Antibody Fv mutants against Veg protein

The target was Veg protein from Bacillota: MLEKNNLAKIRKNVEDCVGKKVILKANKGRKKTTIREGILEEAYPSLFVVRISNQFDSVRRVSYTYSDILTETVEVTICDDQERQTKIS

The starting Fv, numbered sequentially along each chain: VH: QITLKESGPTLVKPTQTLTLTCTFSGFSPGTIVYRDSWIRQPPGKALEWLASIPHTGRIRNNPSLKSRLTVTKDTSKNQVVLTMTNMDPVDTATYYCARELIGTGLVSFLAIWGQGTLVTVSS VL: DIQMTQSPSSLSTSVGDRVTITCRASQDISNSLAWYQQKPGKAPKLLIYAASTLQSGVASRFSGSGSGTDFTFTISSLQPEDVATYFCQQDFLFPYTFGQGTKLEIK

Backbone model:
Amino acid sequence: MLEKNNLAKIRKNVEDCVGKKVILKANKGRKKTTIREGILEEAYPSLFVVRISNQFDSVRRVSYTYSDILTETVEVTICDDQERQTKIS
Amino acid sequence: QITLKESGPTLVKPTQTLTLTCTFSGFSPGTIVYRDSWIRQPPGKALEWLASIPHTGRIRNNPSLKSRLTVTKDTSKNQVVLTMTNMDPVDTATYYCARELIGTGLVSFLAIWGQGTLVTVSS
Amino acid sequence: DIQMTQSPSSLSTSVGDRVTITCRASQDISNSLAWYQQKPGKAPKLLIYAASTLQSGVASRFSGSGSGTDFTFTISSLQPEDVATYFCQQDFLFPYTFGQGTKLEIK
């Protein structure tokens, strides 16, 4: 119940960042970190989608739950055209 | 440095529609994510949040006033406009616009406020 | 809606004194709490956000603490220019809600 309210706060802020360039820092284990750039494409009730384009002209969509932000399983940093960064969590 | 200024009528008759404009001036490079908000303060009373609009245009309204409020954004004029229908004397208040920054973590805050404009609703 | 209750409603004290104002939320809001100063006829000025983070340009005598439902705002040594109304605001959920304010005066 209280945990659902915490997720709702994260969701409201993620929703208002849709369309922004993001840096995703995901922990695959205690010693492994994966860093990706993408566009925060859409926010759904339980998850959000980041569209990642790589140098091979392919486009991938990766989804995360808002719980992944709350638990710091993924760290999302917002970027803009002027290279400022704001971490969401 | 950015500044905000509210403009519009200071006297409105009951049942009329209020239109207030918030004009943003100055420069804020690297302002990444924000909501622009309308907040009012009846004389001698607590502040009341009315609505917020982020860059996506998805308006967040105070549920108690949802049917009466419209917020629109004109980026070409650097303006955010509040429209509030069916005004009543209880709506007499100082109306503020403010910019809420969404920062690191779960943090957001109403960082920048206009000076406010008093709107009186009476016959 | 999340109710914000401040204590005390008013406070009269001396220059140099420590001032403490409390704010209680009707539910757990984590650290999603801001403190504002408002002088007569002026817009609110943000002092503290995220319960304890001092806004840029704000004097270090102002501080905040707390998490969950109970929050404290402190002025370590009251100055004459601190005469104002102080209030809290939660940004945990919409609709955002504000405390009723604490009017601070100097004896």
């Amino acid at each position: 119940m209280l945990e659902k309210n915490n997720l709702a706060k994260i969701r409201k802020n993620v929703e208002d960042c849709v369309g922004k360039k993001v840096i995703l820092k995901a922990n695959k284990g205690r010693k492994k970190t994966t860093i990706r750039e993408g566009i925060l494409e859409e926010a759904y009730p339980s998850l959000f989608v980041v569209r990642i384009s790589n140098q091979f002209d392919s486009v991938r969509r990766v989804s995360y739950t808002y719980s992944d932000i709350l638990t710091e399983t993924v760290e999302v940093t917002i970027c803009d055209d002027q290279e400022r960064q704001t971490k969401i969590s | 440095q950015i500044t905000l200024k509210e403009s519009g009528p200071t006297l409105v008759k009951p049942t009329q529609t209020l239109t207030l404009t918030c004009t943003f001036s100055g420069f804020s490079p690297g302002t990444i994510v924000y909501r622009d908000s309308w907040i009012r303060q009846p004389p001698g009373k607590a502040l009341e949040w009315l609505a917020s609009i982020p860059h996506t245009g998805r308006i967040r309204n105070n549920p108690s006033l949802k049917s009466r409020l419209t917020v629109t954004k004109d980026t070409s004029k650097n303006q955010v406009v509040l429209t509030m229908t069916n005004m009543d004397p209880v709506d007499t208040a100082t109306y503020y616009c403010a910019r809420e920054l969404i920062g690191t973590g779960l943090v957001s805050f109403l960082a920048i406020w206009g000076q406010g404009t008093l709107v009186t609703v009476s016959s | 809606d999340i109710q914000m209750t401040q204590s005390p409603s008013s406070l009269s004290t001396s220059v140099g004194d420590r001032v403490t104002i409390t704010c209680r939320a009707s539910q757990d809001i984590s650290n999603s709490l801001a403190w504002y100063q408002q002088k007569p006829g002026k817009a609110p000025k943000l002092l503290i956000y995220a319960a304890s983070t001092l806004q840029s340009g704000v004097a270090s005598r102002f501080s905040g603490s707390g998490s969950g439902t109970d929050f404290t705002f402190t002025i370590s040594s009251l100055q004459p220019e601190d005469v104002a109304t102080y209030f809290c605001q939660q940004d945990f959920l919409f609709p955002y809600t504000f405390g009723q304010g604490t009017k601070l005066e100097i004896k």

All structures and binding outcomes here were computed, with outcomes reflecting predicted interface quality, and none was checked by experiment.

With glycine in place of light Asp91, the Fv showed sharply reduced predicted binding. This CDR-L3 aspartate had hydrogen-bonded through its backbone to target Lys12, and the mutant could not be placed reliably on the target. Glycine retains that backbone, so the cause may have been a looser loop or the loss of negative charge near the target's lysines. The starting design remained the reference.

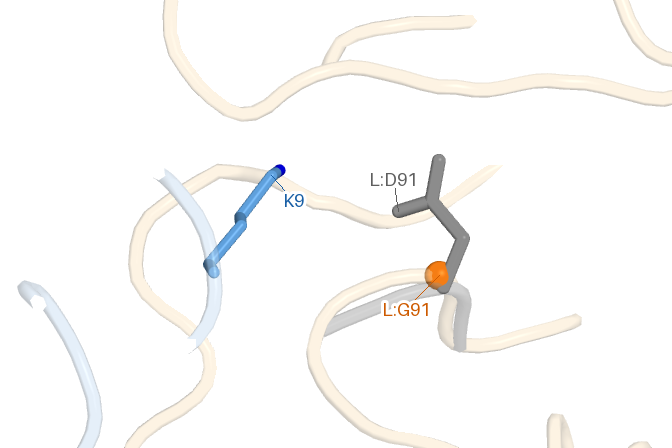
Glycine in place of light Asp91, overlaid on the reference pose near target Lys9, with the old residue gray, the new one orange and the target blue. The close-ups each come from a single predicted structure, whose polar contacts are dashed; the text goes by what most predictions agree on, which may be fewer bonds.

Against the reference, alanine in place of heavy Pro54 likely won on predicted binding by a wide margin. Both residues rested against target Asp16, but with alanine, nearby heavy Thr56 also packed against Asp16 and hydrogen-bonded to its backbone. Heavy Val33 traded target Cys17 for Thr86, while heavy Arg35 and His55 lost hydrogen bonds to the target backbone. Removing the rigid proline ring may have let CDR-H2 settle more comfortably around Asp16. This mutant became the reference.

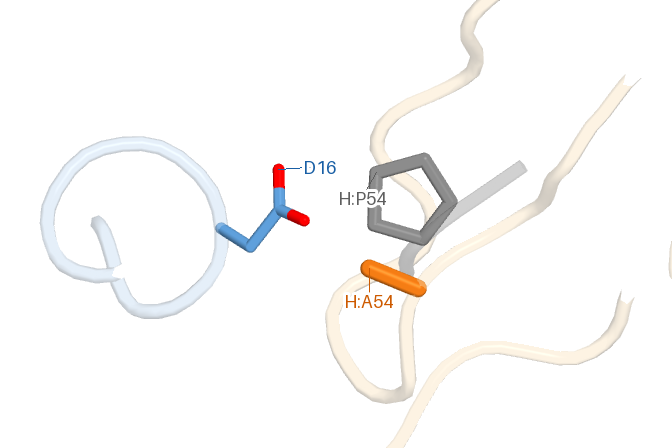
Alanine in place of heavy Pro54, beside target Asp16.

Given tryptophan in place of both heavy Arg35 and heavy Arg60, plus glutamine in place of light Leu93, modelled binding dropped steeply. Arg35 had formed a salt bridge with target Asp16, and Arg60 with target Glu15 and Asp16, whereas Leu93 had only grazed the target. No dependable pose emerged. Losing the charge pairs seemed the likeliest cause, though the mutations were not separated.

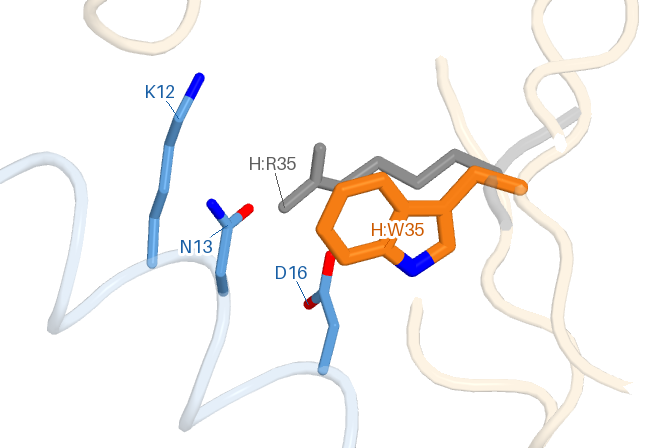
Tryptophan in place of heavy Arg35, overlaid on the reference pose with target Lys12, Asn13 and Asp16.

In this Fv, alanine in place of heavy Gly105 did not appreciably alter predicted binding. The CDR-H3 glycine had shared a backbone hydrogen bond with target Ser89, while alanine merely brushed target Ile88 and Ser89. Heavy Thr104 lost its bond to the backbone of target Lys87, and light Phe92 gained contact with target Ala8. Those bonds to the target's tail appeared dispensable. The reference kept its glycine.

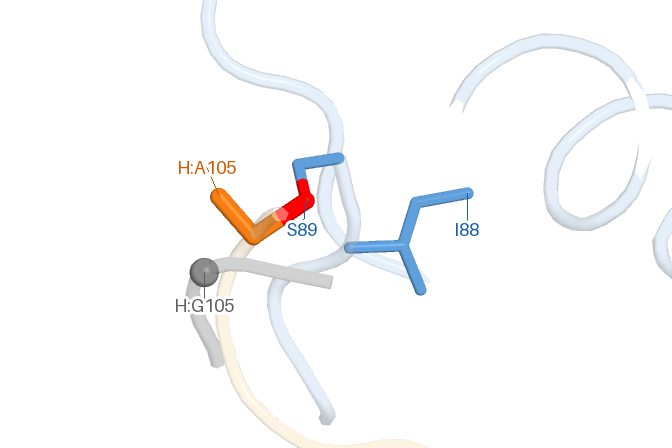
Alanine in place of heavy Gly105, near target Ile88 and Ser89.

Tyrosine in place of heavy Arg60 was predicted to lose heavily to the reference on binding. The CDR-H2 arginine had paired with target Glu15 and Asp16 and hydrogen-bonded to the backbone of target Lys12. Without it, the position of the Fv was uncertain. A neutral ring presumably could not stand in for a long, positive side chain at this acidic end of the helix.

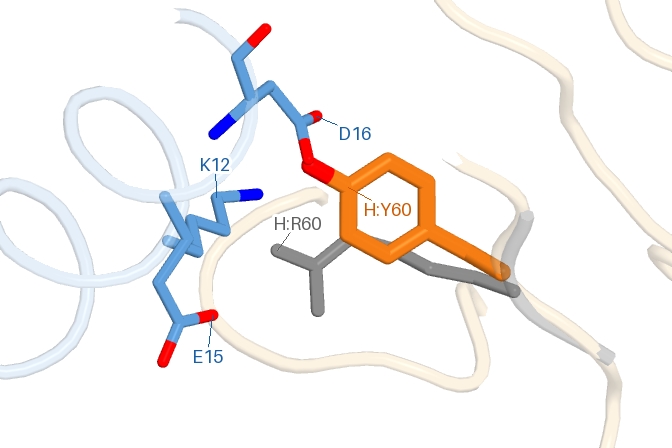
Tyrosine in place of heavy Arg60, overlaid on the reference pose with target Lys12, Glu15 and Asp16.

Expected binding fell sharply with glutamine in place of light Asp91. In the current reference, the aspartate made a salt bridge with target Lys9 as well as its backbone bond to target Lys12. The mutant had no trustworthy pose. Since flexible glycine and polar glutamine both fared badly, the missing negative charge was the simplest shared explanation.

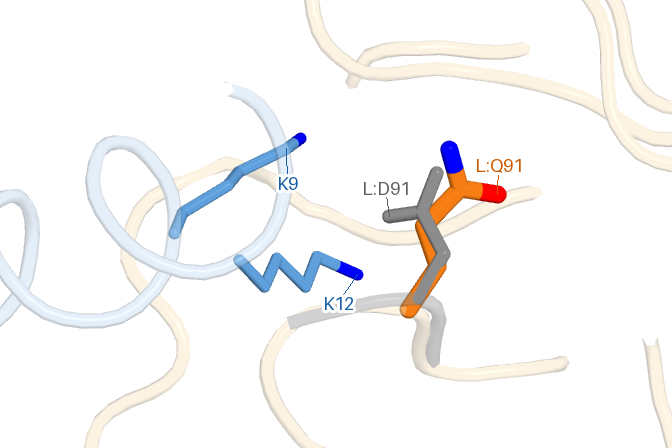
Glutamine in place of light Asp91, overlaid on the reference pose with target Lys9 and Lys12.

Leucine in place of heavy Val33 reduced the computed binding of this Fv. The CDR-H1 valine had nestled against target Ile78, Thr86 and Ile88, and leucine exchanged Ile88 for Cys17. Meanwhile heavy His55 lost contact with target Cys17, and heavy Thr104 lost its bond to target Lys87. The longer side chain may have crowded its neighbours, despite being suitably hydrophobic. Valine was retained.

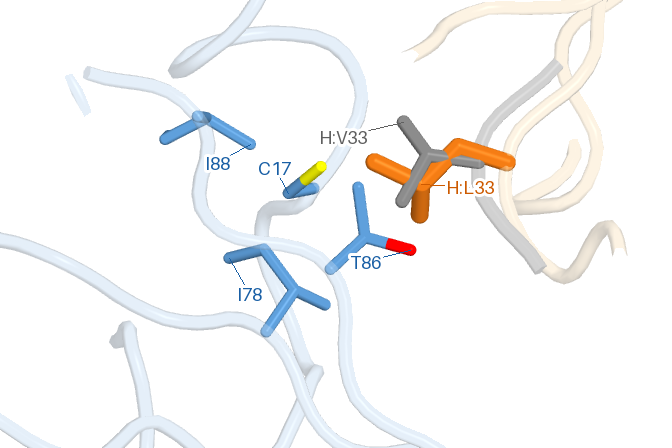
Leucine in place of heavy Val33, among target Cys17, Ile78, Thr86 and Ile88.

Against the reference, glutamine in place of heavy Arg58 likely lost on predicted binding. The arginine had lain along target Glu15 and Asp16 and formed salt bridges with both. Glutamine only packed against Asp16, and a new contact between heavy His55 and target Lys20 apparently did not compensate. The acidic patch seemed to favor positive charge here too.

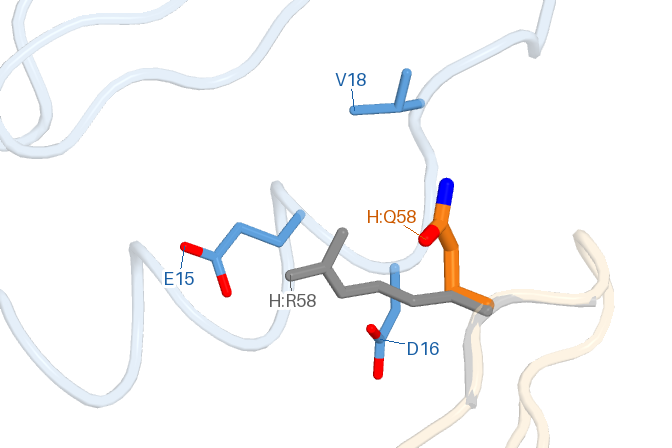
Glutamine in place of heavy Arg58, near target Glu15, Asp16 and Val18.

Modelled binding, given tryptophan in place of heavy Thr56, dropped a long way. Threonine had fitted against target Asp16, Cys17 and Lys20 and bonded to the Asp16 backbone, whereas tryptophan kept only Lys20. Heavy Arg58 lost its salt bridge to target Glu15 and heavy His55 its contact with Cys17, although CDR-H1 picked up contacts. The bulky indole probably pushed CDR-H2 out of position. The reference was unchanged.

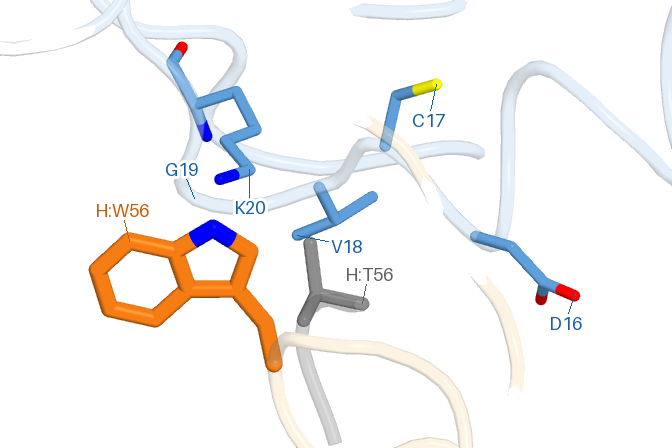
Tryptophan in place of heavy Thr56, beside target Asp16 through Lys20.

Tyrosine in place of heavy Arg35, aspartate in place of heavy Arg60 and tyrosine in place of heavy Ser108 together greatly reduced predicted binding. The arginines had engaged the acidic patch, and Ser108 had skimmed target Lys9. The Fv now adopted a different pose, with Tyr35 against target Arg61, Asp60 paired with target Arg51 and Tyr108 hydrogen-bonded to target Ser63. Removing one positive charge and reversing another plausibly made the original site unfavorable. None of these mutations was kept.

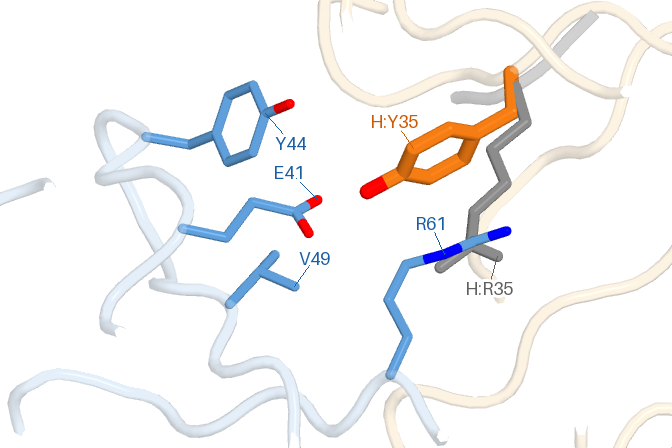
Tyrosine in place of heavy Arg35, with the reference overlaid on the mutant pose near target Glu41, Tyr44, Val49 and Arg61.

Leucine in place of light Phe92 was predicted to beat the reference on binding. Like phenylalanine, it lay against target Asn5 and Lys9, and its backbone added a hydrogen bond to target Lys12. Elsewhere, heavy Thr31 gained a bond to target Thr86, while CDR-L1 gave up contacts with target Asn5 and Asn6. The smaller side chain may have let CDR-L3 sit closer to the helix. This mutant, still carrying heavy Ala54, became the reference.

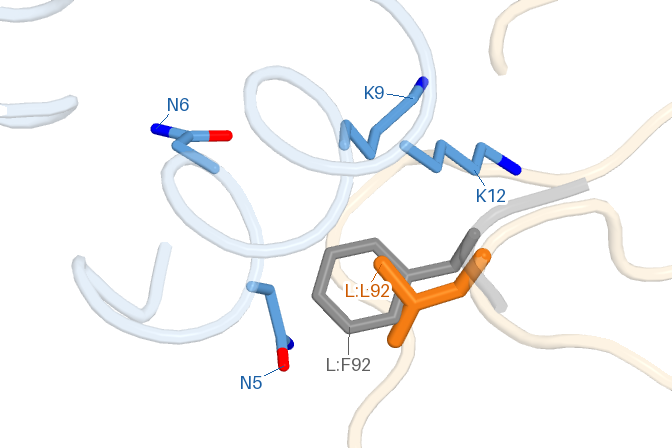
Leucine in place of light Phe92, beside target Asn5, Asn6, Lys9 and Lys12.

With asparagine in place of heavy Thr31, computed binding stayed about level. Threonine's hydrogen bond to target Thr86 disappeared, and asparagine found no lasting partner. Neighbouring heavy Ile32 switched from a backbone bond with Thr86 to packing against it. The threonine's bond therefore seemed to contribute little. The mutation was not carried forward.

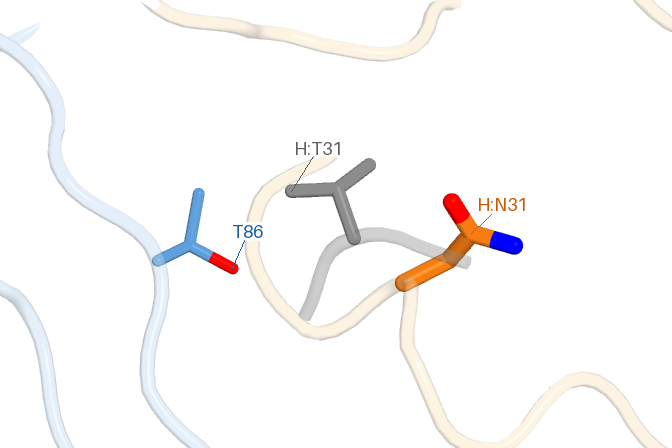
Asparagine in place of heavy Thr31, near target Thr86.

In this Fv, leucine in place of heavy Gly103, serine in place of heavy Thr104 and alanine in place of heavy Gly105 boosted predicted binding. Leu103, like the glycine before it, made only glancing contact, and Ser104 relinquished threonine's packing against target Lys87. Where Gly105 had bonded to target Ser89, Ala105 packed against target Ile10 and made backbone hydrogen bonds to target Asn13 and Ile88. Light Asp91 also regained its salt bridge to target Lys9. Alanine alone had tied in an earlier reference, so the gain may have depended on reshaping CDR-H3 as a whole. All three mutations entered the reference.

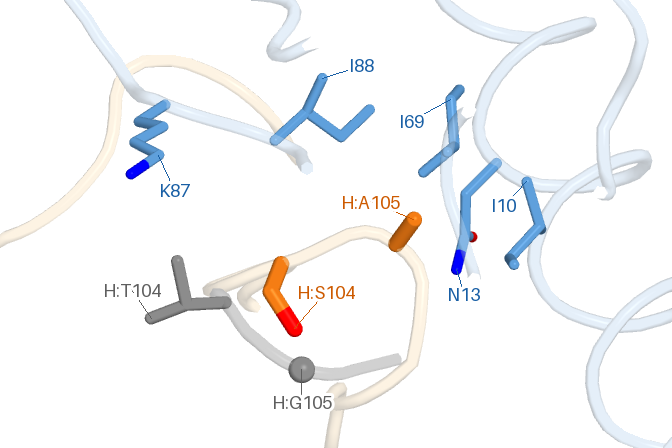
Alanine in place of heavy Gly105 and serine in place of heavy Thr104, with the earlier Fv overlaid on the mutant pose near target Ile10, Asn13, Lys87 and Ile88.

Against the reference, valine in place of heavy Thr56 likely tied on predicted binding. Valine preserved the packing against target Asp16, Cys17 and Lys20 but lacked the hydrogen bond to the Asp16 backbone. Both side chains are small and beta-branched, which suggested that shape mattered more than the hydroxyl. Threonine stayed.

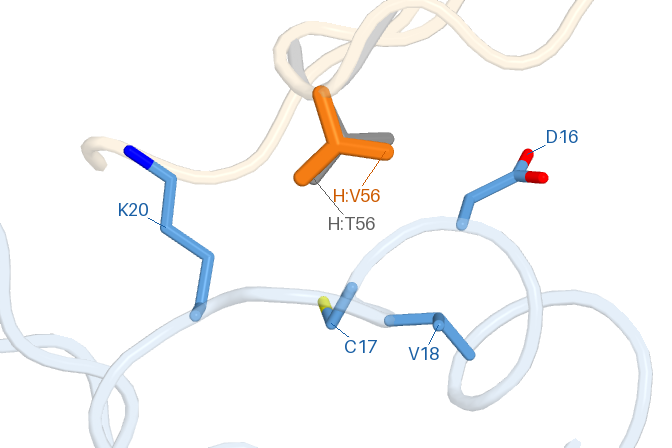
Valine in place of heavy Thr56, beside target Asp16, Cys17, Val18 and Lys20.

Expected binding dropped with tyrosine in place of heavy Thr56. The ring touched target Val18 instead of Asp16, Cys17 and Lys20. Heavy His55 lost its hold on target Asp16 and Cys17, and heavy Arg58 swapped its salt bridge with target Glu15 for one with Glu42. As with tryptophan, an aromatic side chain seemed too large for this spot, and the mutation was set aside.

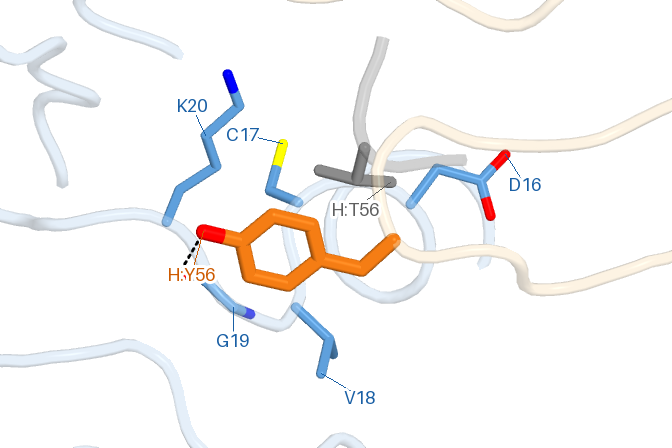
Tyrosine in place of heavy Thr56, beside target Asp16 through Lys20.

The best design overall carried heavy Ala54, Leu103, Ser104 and Ala105 with light Leu92. Its interface was confidently modelled, and its predicted binding ranked far above that of the starting Fv.

Its sequence was: VH: QITLKESGPTLVKPTQTLTLTCTFSGFSPGTIVYRDSWIRQPPGKALEWLASIAHTGRIRNNPSLKSRLTVTKDTSKNQVVLTMTNMDPVDTATYYCARELILSALVSFLAIWGQGTLVTVSS VL: DIQMTQSPSSLSTSVGDRVTITCRASQDISNSLAWYQQKPGKAPKLLIYAASTLQSGVASRFSGSGSGTDFTFTISSLQPEDVATYFCQQDLLFPYTFGQGTKLEIK

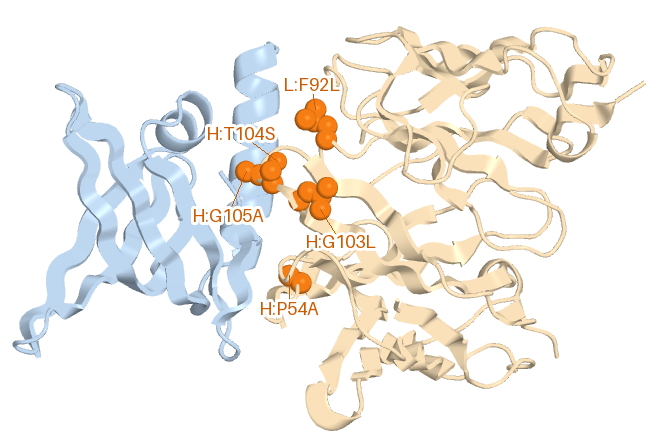
The whole final complex, with the target pale blue, the Fv pale orange and the side chains that differ from the start as orange spheres.

The predictions favored a binder that matched the charges along the target's helix. That meant arginines at heavy 58 and 60 facing target Glu15 and Asp16, and aspartate at light 91 facing target Lys9. Heavy Arg35 probably belonged with them, although it was only mutated in combination.

Around those charges, the predictions favored compact side chains: alanine at heavy 54, threonine or valine at heavy 56, valine at heavy 33 against target Ile78, and leucine over phenylalanine at light 92. Heavy Leu103, Ser104 and Ala105 were favored as a set between the target's helix and tail, while heavy 31 tolerated losing its hydrogen bond. The changes to avoid were neutralizing the paired charges, lengthening heavy 33, keeping proline at heavy 54 and putting an aromatic ring at heavy 56.